The target was a (2Fe-2S) ferredoxin domain-containing protein from Bacillales, possibly a single domain of a longer chain. The site was a largely helical surface, and the binder was a 112-residue nanobody, numbered sequentially rather than by an antibody scheme. All structures and outcomes here were computed, not measured, so every statement about binding is a prediction.

Target sequence: MDLEGRSDHFLMCHGKSCTRKGAEAVTNVIRETLAERDPAKTVHTTKTWCNGQCKHGPIVILYPKGTWYRSLTPILAKQLVLATLQQQPFFNHRFYRYTKGRFQKENDPKEG

Starting nanobody: EVQLVESGGGLVQAGGSLRLSCVASGIGSSLNSMAWYRQPPGNERDWVATILGGKTYYADSVKGRFTVSRDNAKNTLYLQMNSLEPEDTATYYCWDEIRDIWGQGTLVTVSS

This is the structural model for those sequences.
Amino acid sequence: MDLEGRSDHFLMCHGKSCTRKGAEAVTNVIRETLAERDPAKTVHTTKTWCNGQCKHGPIVILYPKGTWYRSLTPILAKQLVLATLQQQPFFNHRFYRYTKGRFQKENDPKEG
Amino acid sequence: EVQLVESGGGLVQAGGSLRLSCVASGIGSSLNSMAWYRQPPGNERDWVATILGGKTYYADSVKGRFTVSRDNAKNTLYLQMNSLEPEDTATYYCWDEIRDIWGQGTLVTVSS
């Protein structure tokens, strides 16, 4: 696999707790959506072991941006893939983002 | 508002079959993105199966034994459970992903 043709990489947690919470459904939706909508194969996917956040599972990490998503569902996973393919940010269930050289926890502003 | 009511649980011997129903009621109810979860006694809810659009997904522990289906005319989601084992004993819940609502659950007990 040649990374030079890739813009994004989903790291999908398949630790025991994430699997019990439905990580397989999330992974299958991500991969099937990419098979349908990413014919140029610009997005790579990898199943990973536990990442320490399994209580918030299913966890998906968008690399290289460093964005972590928590408690993903099949619909949210599909929306995340579509936004990623359009190079647009996805905010629902965003948990951490990487900015200014550090990971920062996502706050939920109420400014509507 | 949409409400979900599960039914069809009961006591069944190992190797037996049972069909659970989840009736959705209310204005605008839809069975487009639904899931079955189960909660074994003393444990967290575990993902069992998901239906999203026309596609179905199953936990490894139930593949080949359980089938999700729906009847849109009756606004009912089904879980056909075959070859039941004692480890399938749990309260089974249906979940509407779009509206984030759960039914009250139906108890399935599988005796050896």

The site comprised a stretch of the target from T19 to E32 and a second patch around T73, P74, I75 and K78. At the start, the binder's framework residues Y37, D46 and W47 met the target near R20 and K21. CDR2 lay along the helix bearing A25 to E32, while CDR1 and CDR3 reached the second patch.

Trial 1 changed S to L at position 33 in CDR1 and K to H at position 55 in CDR2. The serine had touched target I75, and the lysine had formed salt bridges with E32 and E36. The predicted interface was far less stable, and no reliable pose emerged. Added bulk or lost positive charge could have been responsible, but their effects could not be separated.

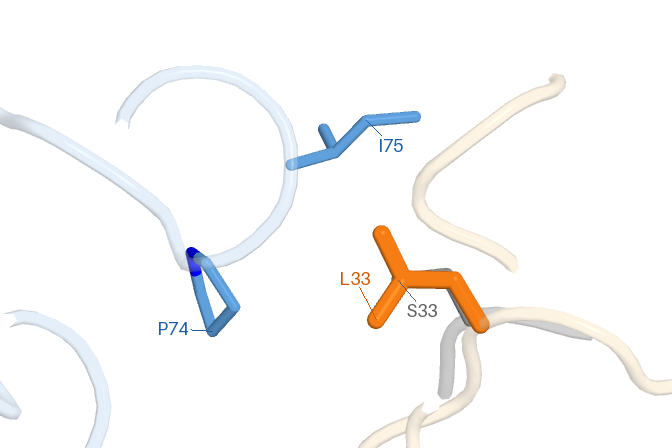
S to L at position 33 near target P74 and I75, with the old side chain gray, the new one orange and the target blue. Each close-up shows one of several predicted models, with close polar atoms joined by dashes; the text follows the consensus of the predictions, so the two can differ.

Trial 2 changed Y to F at position 57 in CDR2. The tyrosine had rested against target A25, N28, V29 and E32, hydrogen-bonding to E32. The prediction was much worse, with no dependable placement of the binder. Phenylalanine may have been too short or too nonpolar for this partly polar surface, though no contacts were available to explain so large a drop.

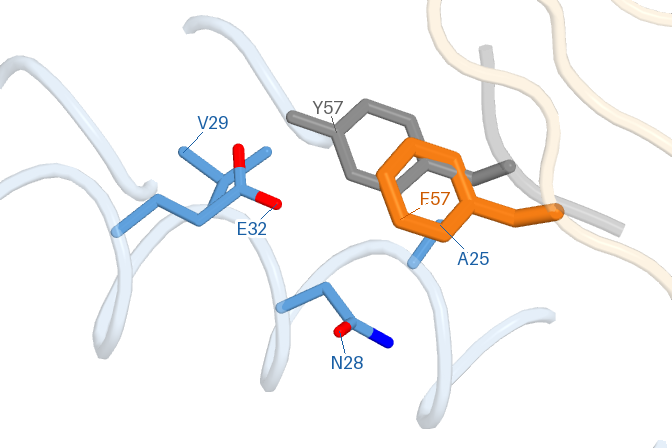
Y to F at position 57 beside target A25, N28, V29 and E32.

Trial 3 changed the same helix-facing residue, Y to T at position 57. Interaction with the target was predicted to be strongly disfavoured, and the pose was uncertain. Threonine kept a hydroxyl but probably covered too little of the helix.

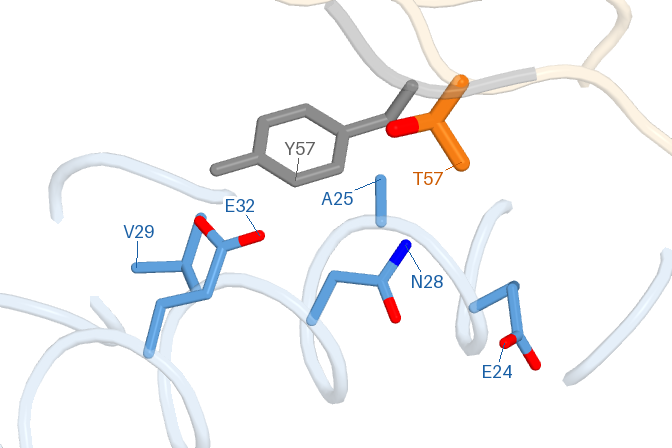
Y to T at position 57 beside target E24, A25, N28, V29 and E32.

Trial 4 changed E to F at position 97 in CDR3. The glutamate had lain against target T73, P74 and I75, hydrogen-bonding to T73 and the I75 backbone. In the model this looked like a large step backward, without a trustworthy pose. A phenyl ring cannot replace those hydrogen bonds, which likely contributed.

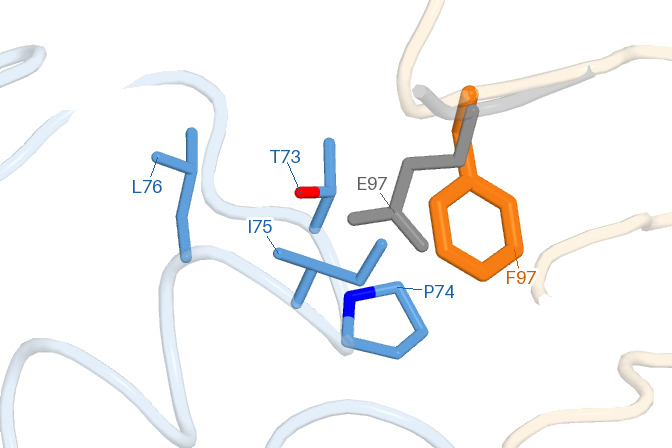
E to F at position 97, overlaid on the earlier pose, with target T73, P74, I75 and L76.

Trial 5 changed Y to R at position 57, replacing the ring that spanned target A25 to E32. Predicted binding deteriorated sharply, and the binder had no convincing placement. Arginine could in principle pair with E32, but its flexible chain was perhaps a poor replacement for a broad ring.

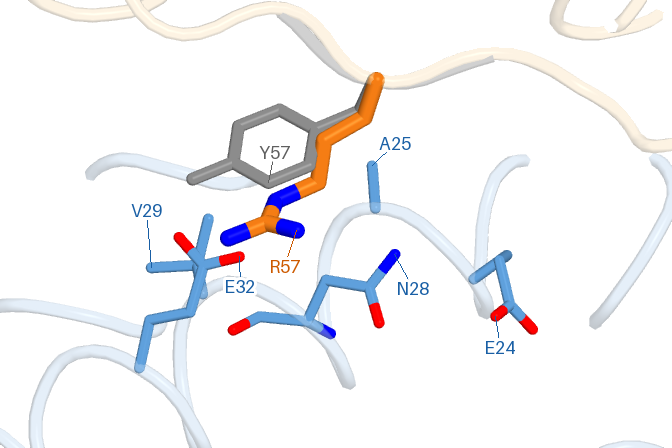
Y to R at position 57, overlaid on the earlier pose, with target E24, A25, N28, V29 and E32.

Trial 6, still on the starting design, changed L to M at position 52 in CDR2 and E to D at position 97. The leucine had touched target V29 and P74, while the glutamate held T73 and the I75 backbone. The variant was predicted to outperform the start by a wide margin, and became the best design so far with both substitutions carried forward. M52 kept the leucine's contacts and also reached I75 and K78. D97 retained its predecessor's hydrogen bonds while packing only against I75, and binder T50 came to rest on target A25. Wider hydrophobic coverage or a shorter acidic side chain may have helped, but neither was tested alone.

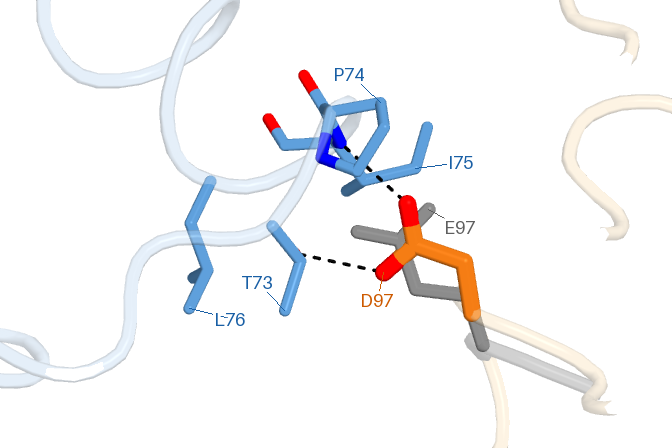
E to D at position 97 beside target T73, P74, I75 and L76.

Trial 7 changed T to L at position 50, the CDR2 residue now touching target A25. The modelled interface was much less stable. The binder adopted a different pose, with L50 against V29 and P74, suggesting that the larger side chain did not fit the original arrangement.

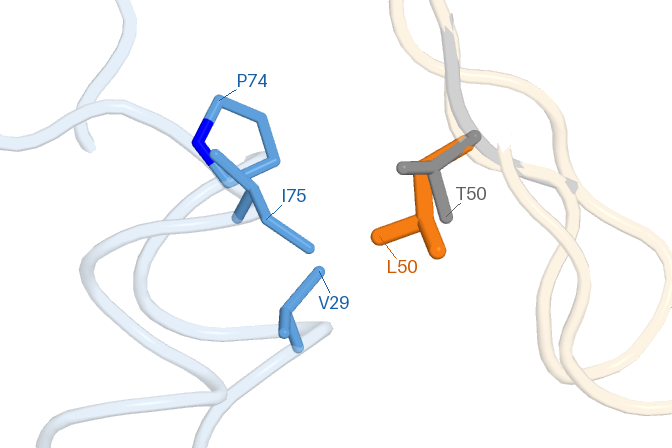
T to L at position 50, with the old binder overlaid on the new pose, near target V29, P74 and I75.

Trial 8 changed M to F at position 52, where methionine had contacted target V29, P74, I75 and K78. In a word, the prediction was better, and F52 joined the best design so far. It touched the same residues, although binder Y57 lost contact with V29. The contact pattern did not explain the gain, but a rigid ring may have filled this mostly nonpolar space more snugly than a flexible chain.

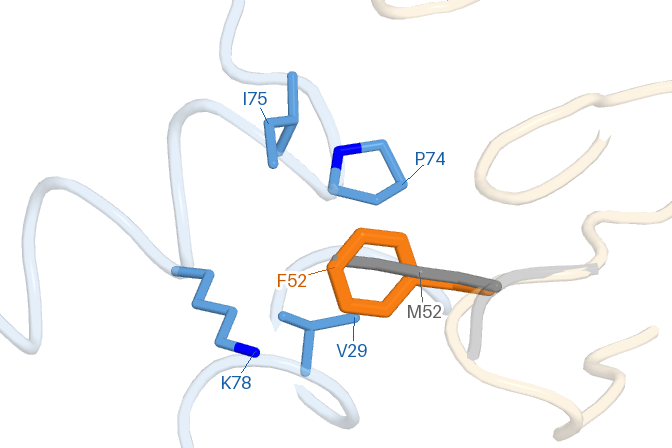
M to F at position 52 among target V29, P74, I75 and K78.

Trial 9 changed F to P at position 52 and Y to R at position 57. The phenylalanine had bridged target V29 and the P74 patch, and the tyrosine had touched A25, N28 and E32. Computed interaction was heavily disfavoured, with no credible pose. R57 had already fared badly alone, so the proline's share was unknown, though it removed a large side chain and may have strained the loop.

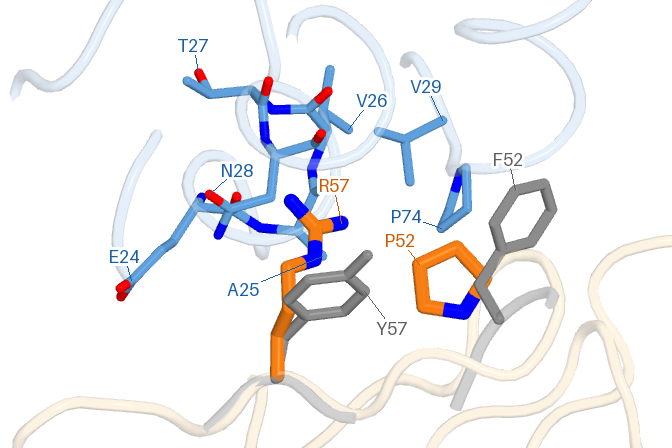
Y to R at position 57 and F to P at position 52, overlaid on the earlier pose, with target E24 to V29 and P74.

Trial 10 changed W to N at position 95 in CDR3, where the indole had lain against target T73 and P74. The prediction marked a major setback. N95 made no lasting contact with the target, although binder D97 gained packing on T73. A small amide apparently could not replace the ring's broad surface.

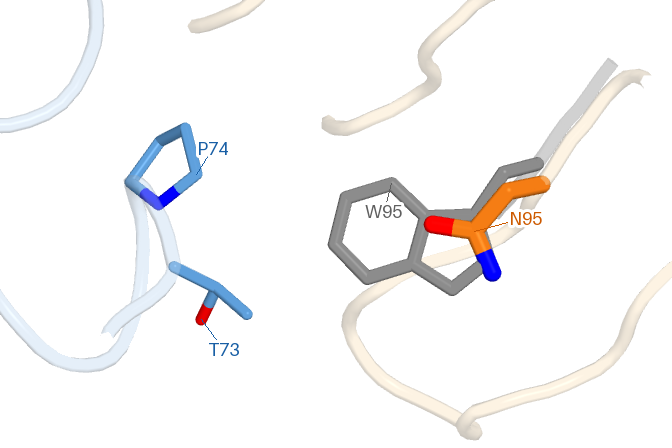
W to N at position 95 near target T73 and P74.

Trial 11 changed Y to N at position 57, whose tyrosine had covered target A25 and N28 and hydrogen-bonded to E32. Modelled binding deteriorated. The asparagine still touched A25 and N28 and hydrogen-bonded to the latter, but it no longer reached E32, and binder K55 also lost its packing there. The new bond seemingly did not make up for reduced coverage.

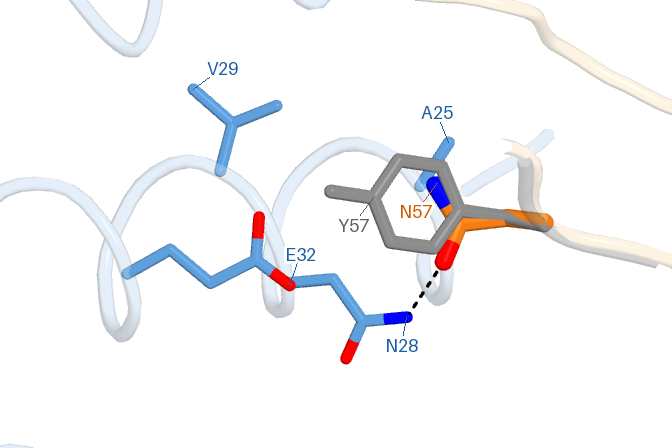
Y to N at position 57 beside target A25, N28, V29 and E32.

Trial 12 changed Y to R at position 58, a CDR2 residue with no persistent target contact. The variant roughly matched the best design so far in predicted binding and was not kept. The arginine also stayed clear of the target, which probably explained the indifference.

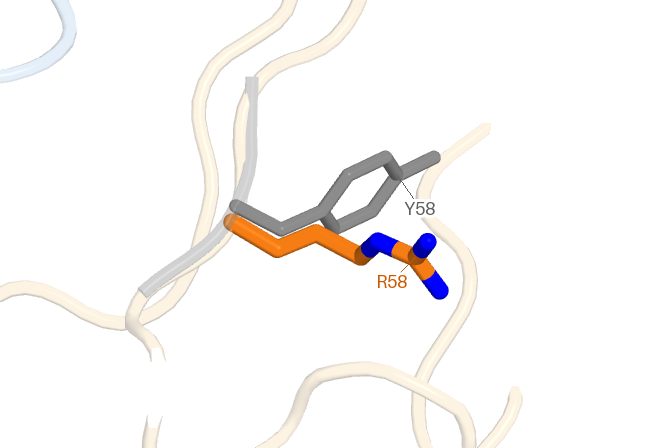
Y to R at position 58, with no target residue close enough to draw.

Trial 13 changed T to I at position 50, next to target A25. The computed interface was far less stable. I50 touched P74 instead of A25, and binder Y57 lost its packing on E32. Isoleucine shares threonine's branching, so the extra bulk or missing hydroxyl was the likelier cause.

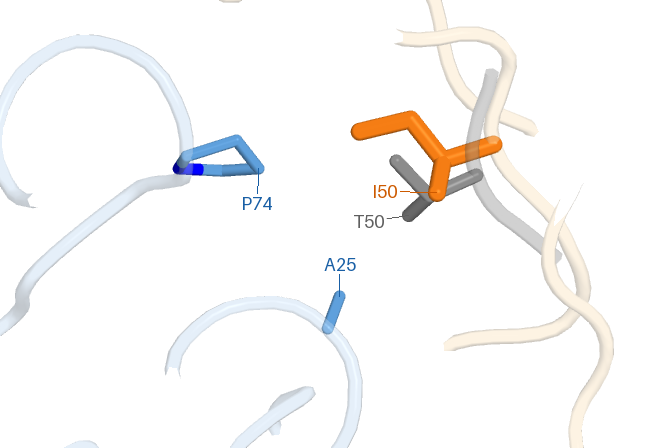
T to I at position 50 near target A25 and P74.

Trial 14 changed Y to D at position 58, where the tyrosine sat outside the interface. The predicted effect was neutral, and the substitution was not carried forward. Aspartate made no stable contact either, so this position appeared tolerant of either charge.

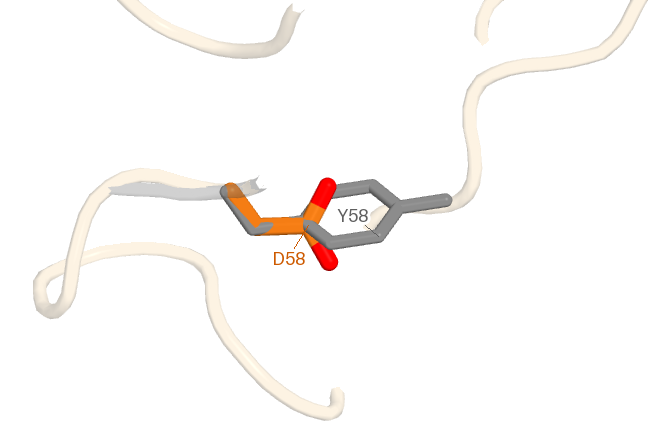
Y to D at position 58, with no target residue near enough to show.

Trial 15 changed T to Y at position 50, again replacing the small contact with target A25. The model strongly disfavoured the interaction. The pose shifted, placing Y50 against P74 and I75. A hydroxyl on a much larger side chain did not restore the fit, which pointed toward limited room.

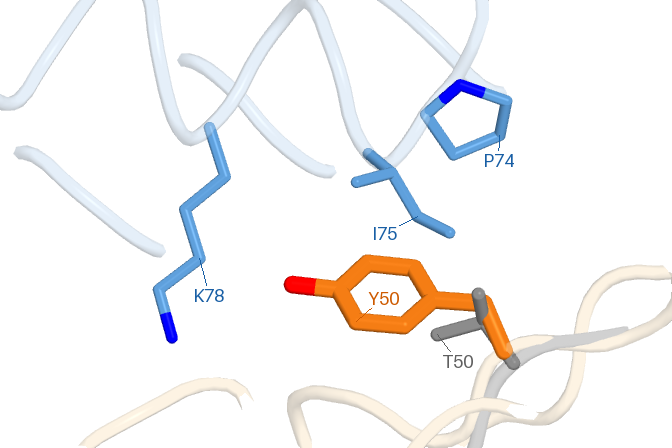
T to Y at position 50, with the old binder overlaid on the new pose, near target P74, I75 and K78.

Trial 16 changed T to W at position 50, where threonine had rested on target A25. This looked like a long step backward in the prediction, and no reliable pose was found. Crowding was again the most plausible reason.

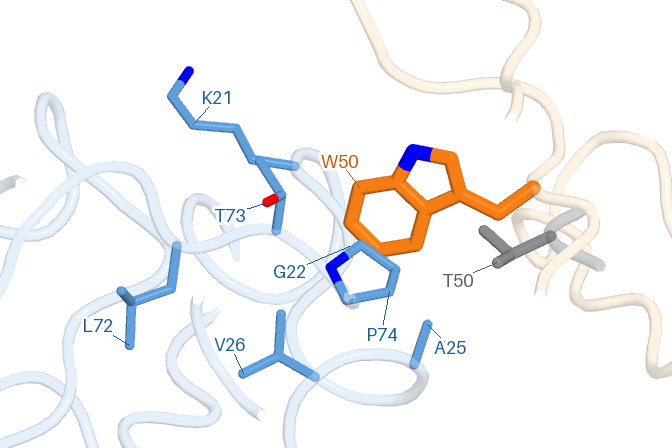
T to W at position 50 among target K21, G22, A25, V26, L72, T73 and P74.

Trial 17 changed Y to W at position 57, replacing the tyrosine that touched target A25 and N28 and hydrogen-bonded to E32. Predicted binding improved, and W57 was kept. The indole lay on A25 and N28 and regained V29, while giving up E32 entirely. That hydrogen bond was therefore dispensable with tryptophan, whose broader face may have compensated. Since phenylalanine had fared so poorly in the starting design, aromatic character alone seemed insufficient, and size or some polarity probably mattered too.

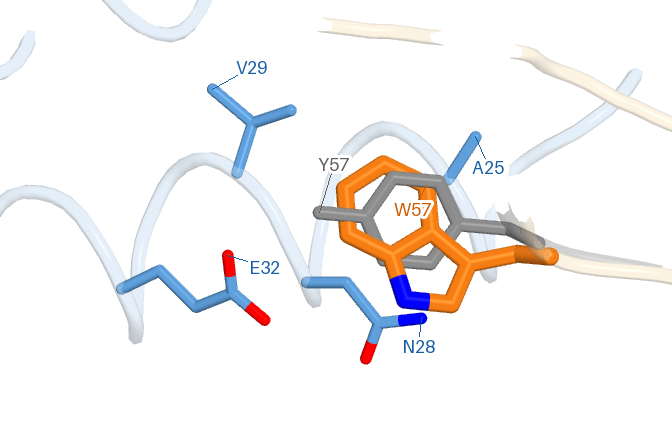
Y to W at position 57 beside target A25, N28, V29 and E32.

That variant was the best overall, with a confidently modelled interface and far better predicted binding than the start. It carried L to F at position 52 (by way of M), Y to W at position 57 and E to D at position 97.

Final nanobody: EVQLVESGGGLVQAGGSLRLSCVASGIGSSLNSMAWYRQPPGNERDWVATIFGGKTWYADSVKGRFTVSRDNAKNTLYLQMNSLEPEDTATYYCWDDIRDIWGQGTLVTVSS

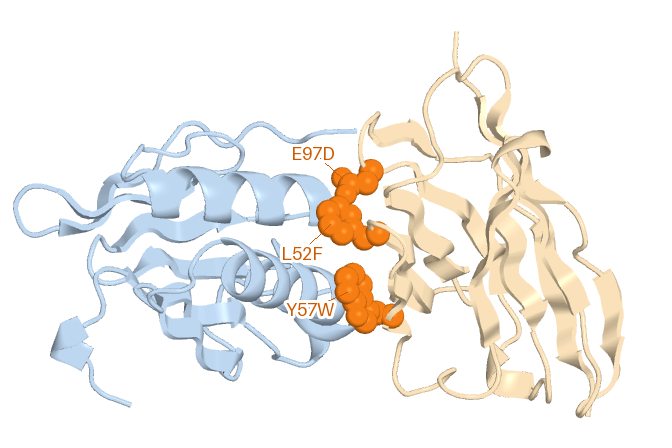
The whole final complex, with the target pale blue, the binder pale orange and the side chains that differ from the start as orange spheres.

For this target, the predictions favoured large rings at three binder positions: phenylalanine at 52 between target V29 and the P74, I75 and K78 patch, tryptophan at 57 along A25, N28 and V29, and tryptophan at 95 over T73 and P74. They also favoured a small threonine at 50 against A25, and an acidic residue at 97 hydrogen-bonding to T73 and the I75 backbone.

The modelled interface also rested on framework contacts that were never varied. Binder Y37 hydrogen-bonded to the target's K21 backbone, D46 paired with R20, and W47 made a backbone hydrogen bond with R20 while covering K21, G22, E24 and A25. Binder K63 paired with target E24, although binder D60 placed a like charge nearby. Binder K55, never changed alone, formed a salt bridge with target E32.

The predictions argued against added bulk at 50, small residues, arginine or phenylalanine at 57, a small amide at 95 and a nonpolar ring at 97. Charge at position 58 made little predicted difference.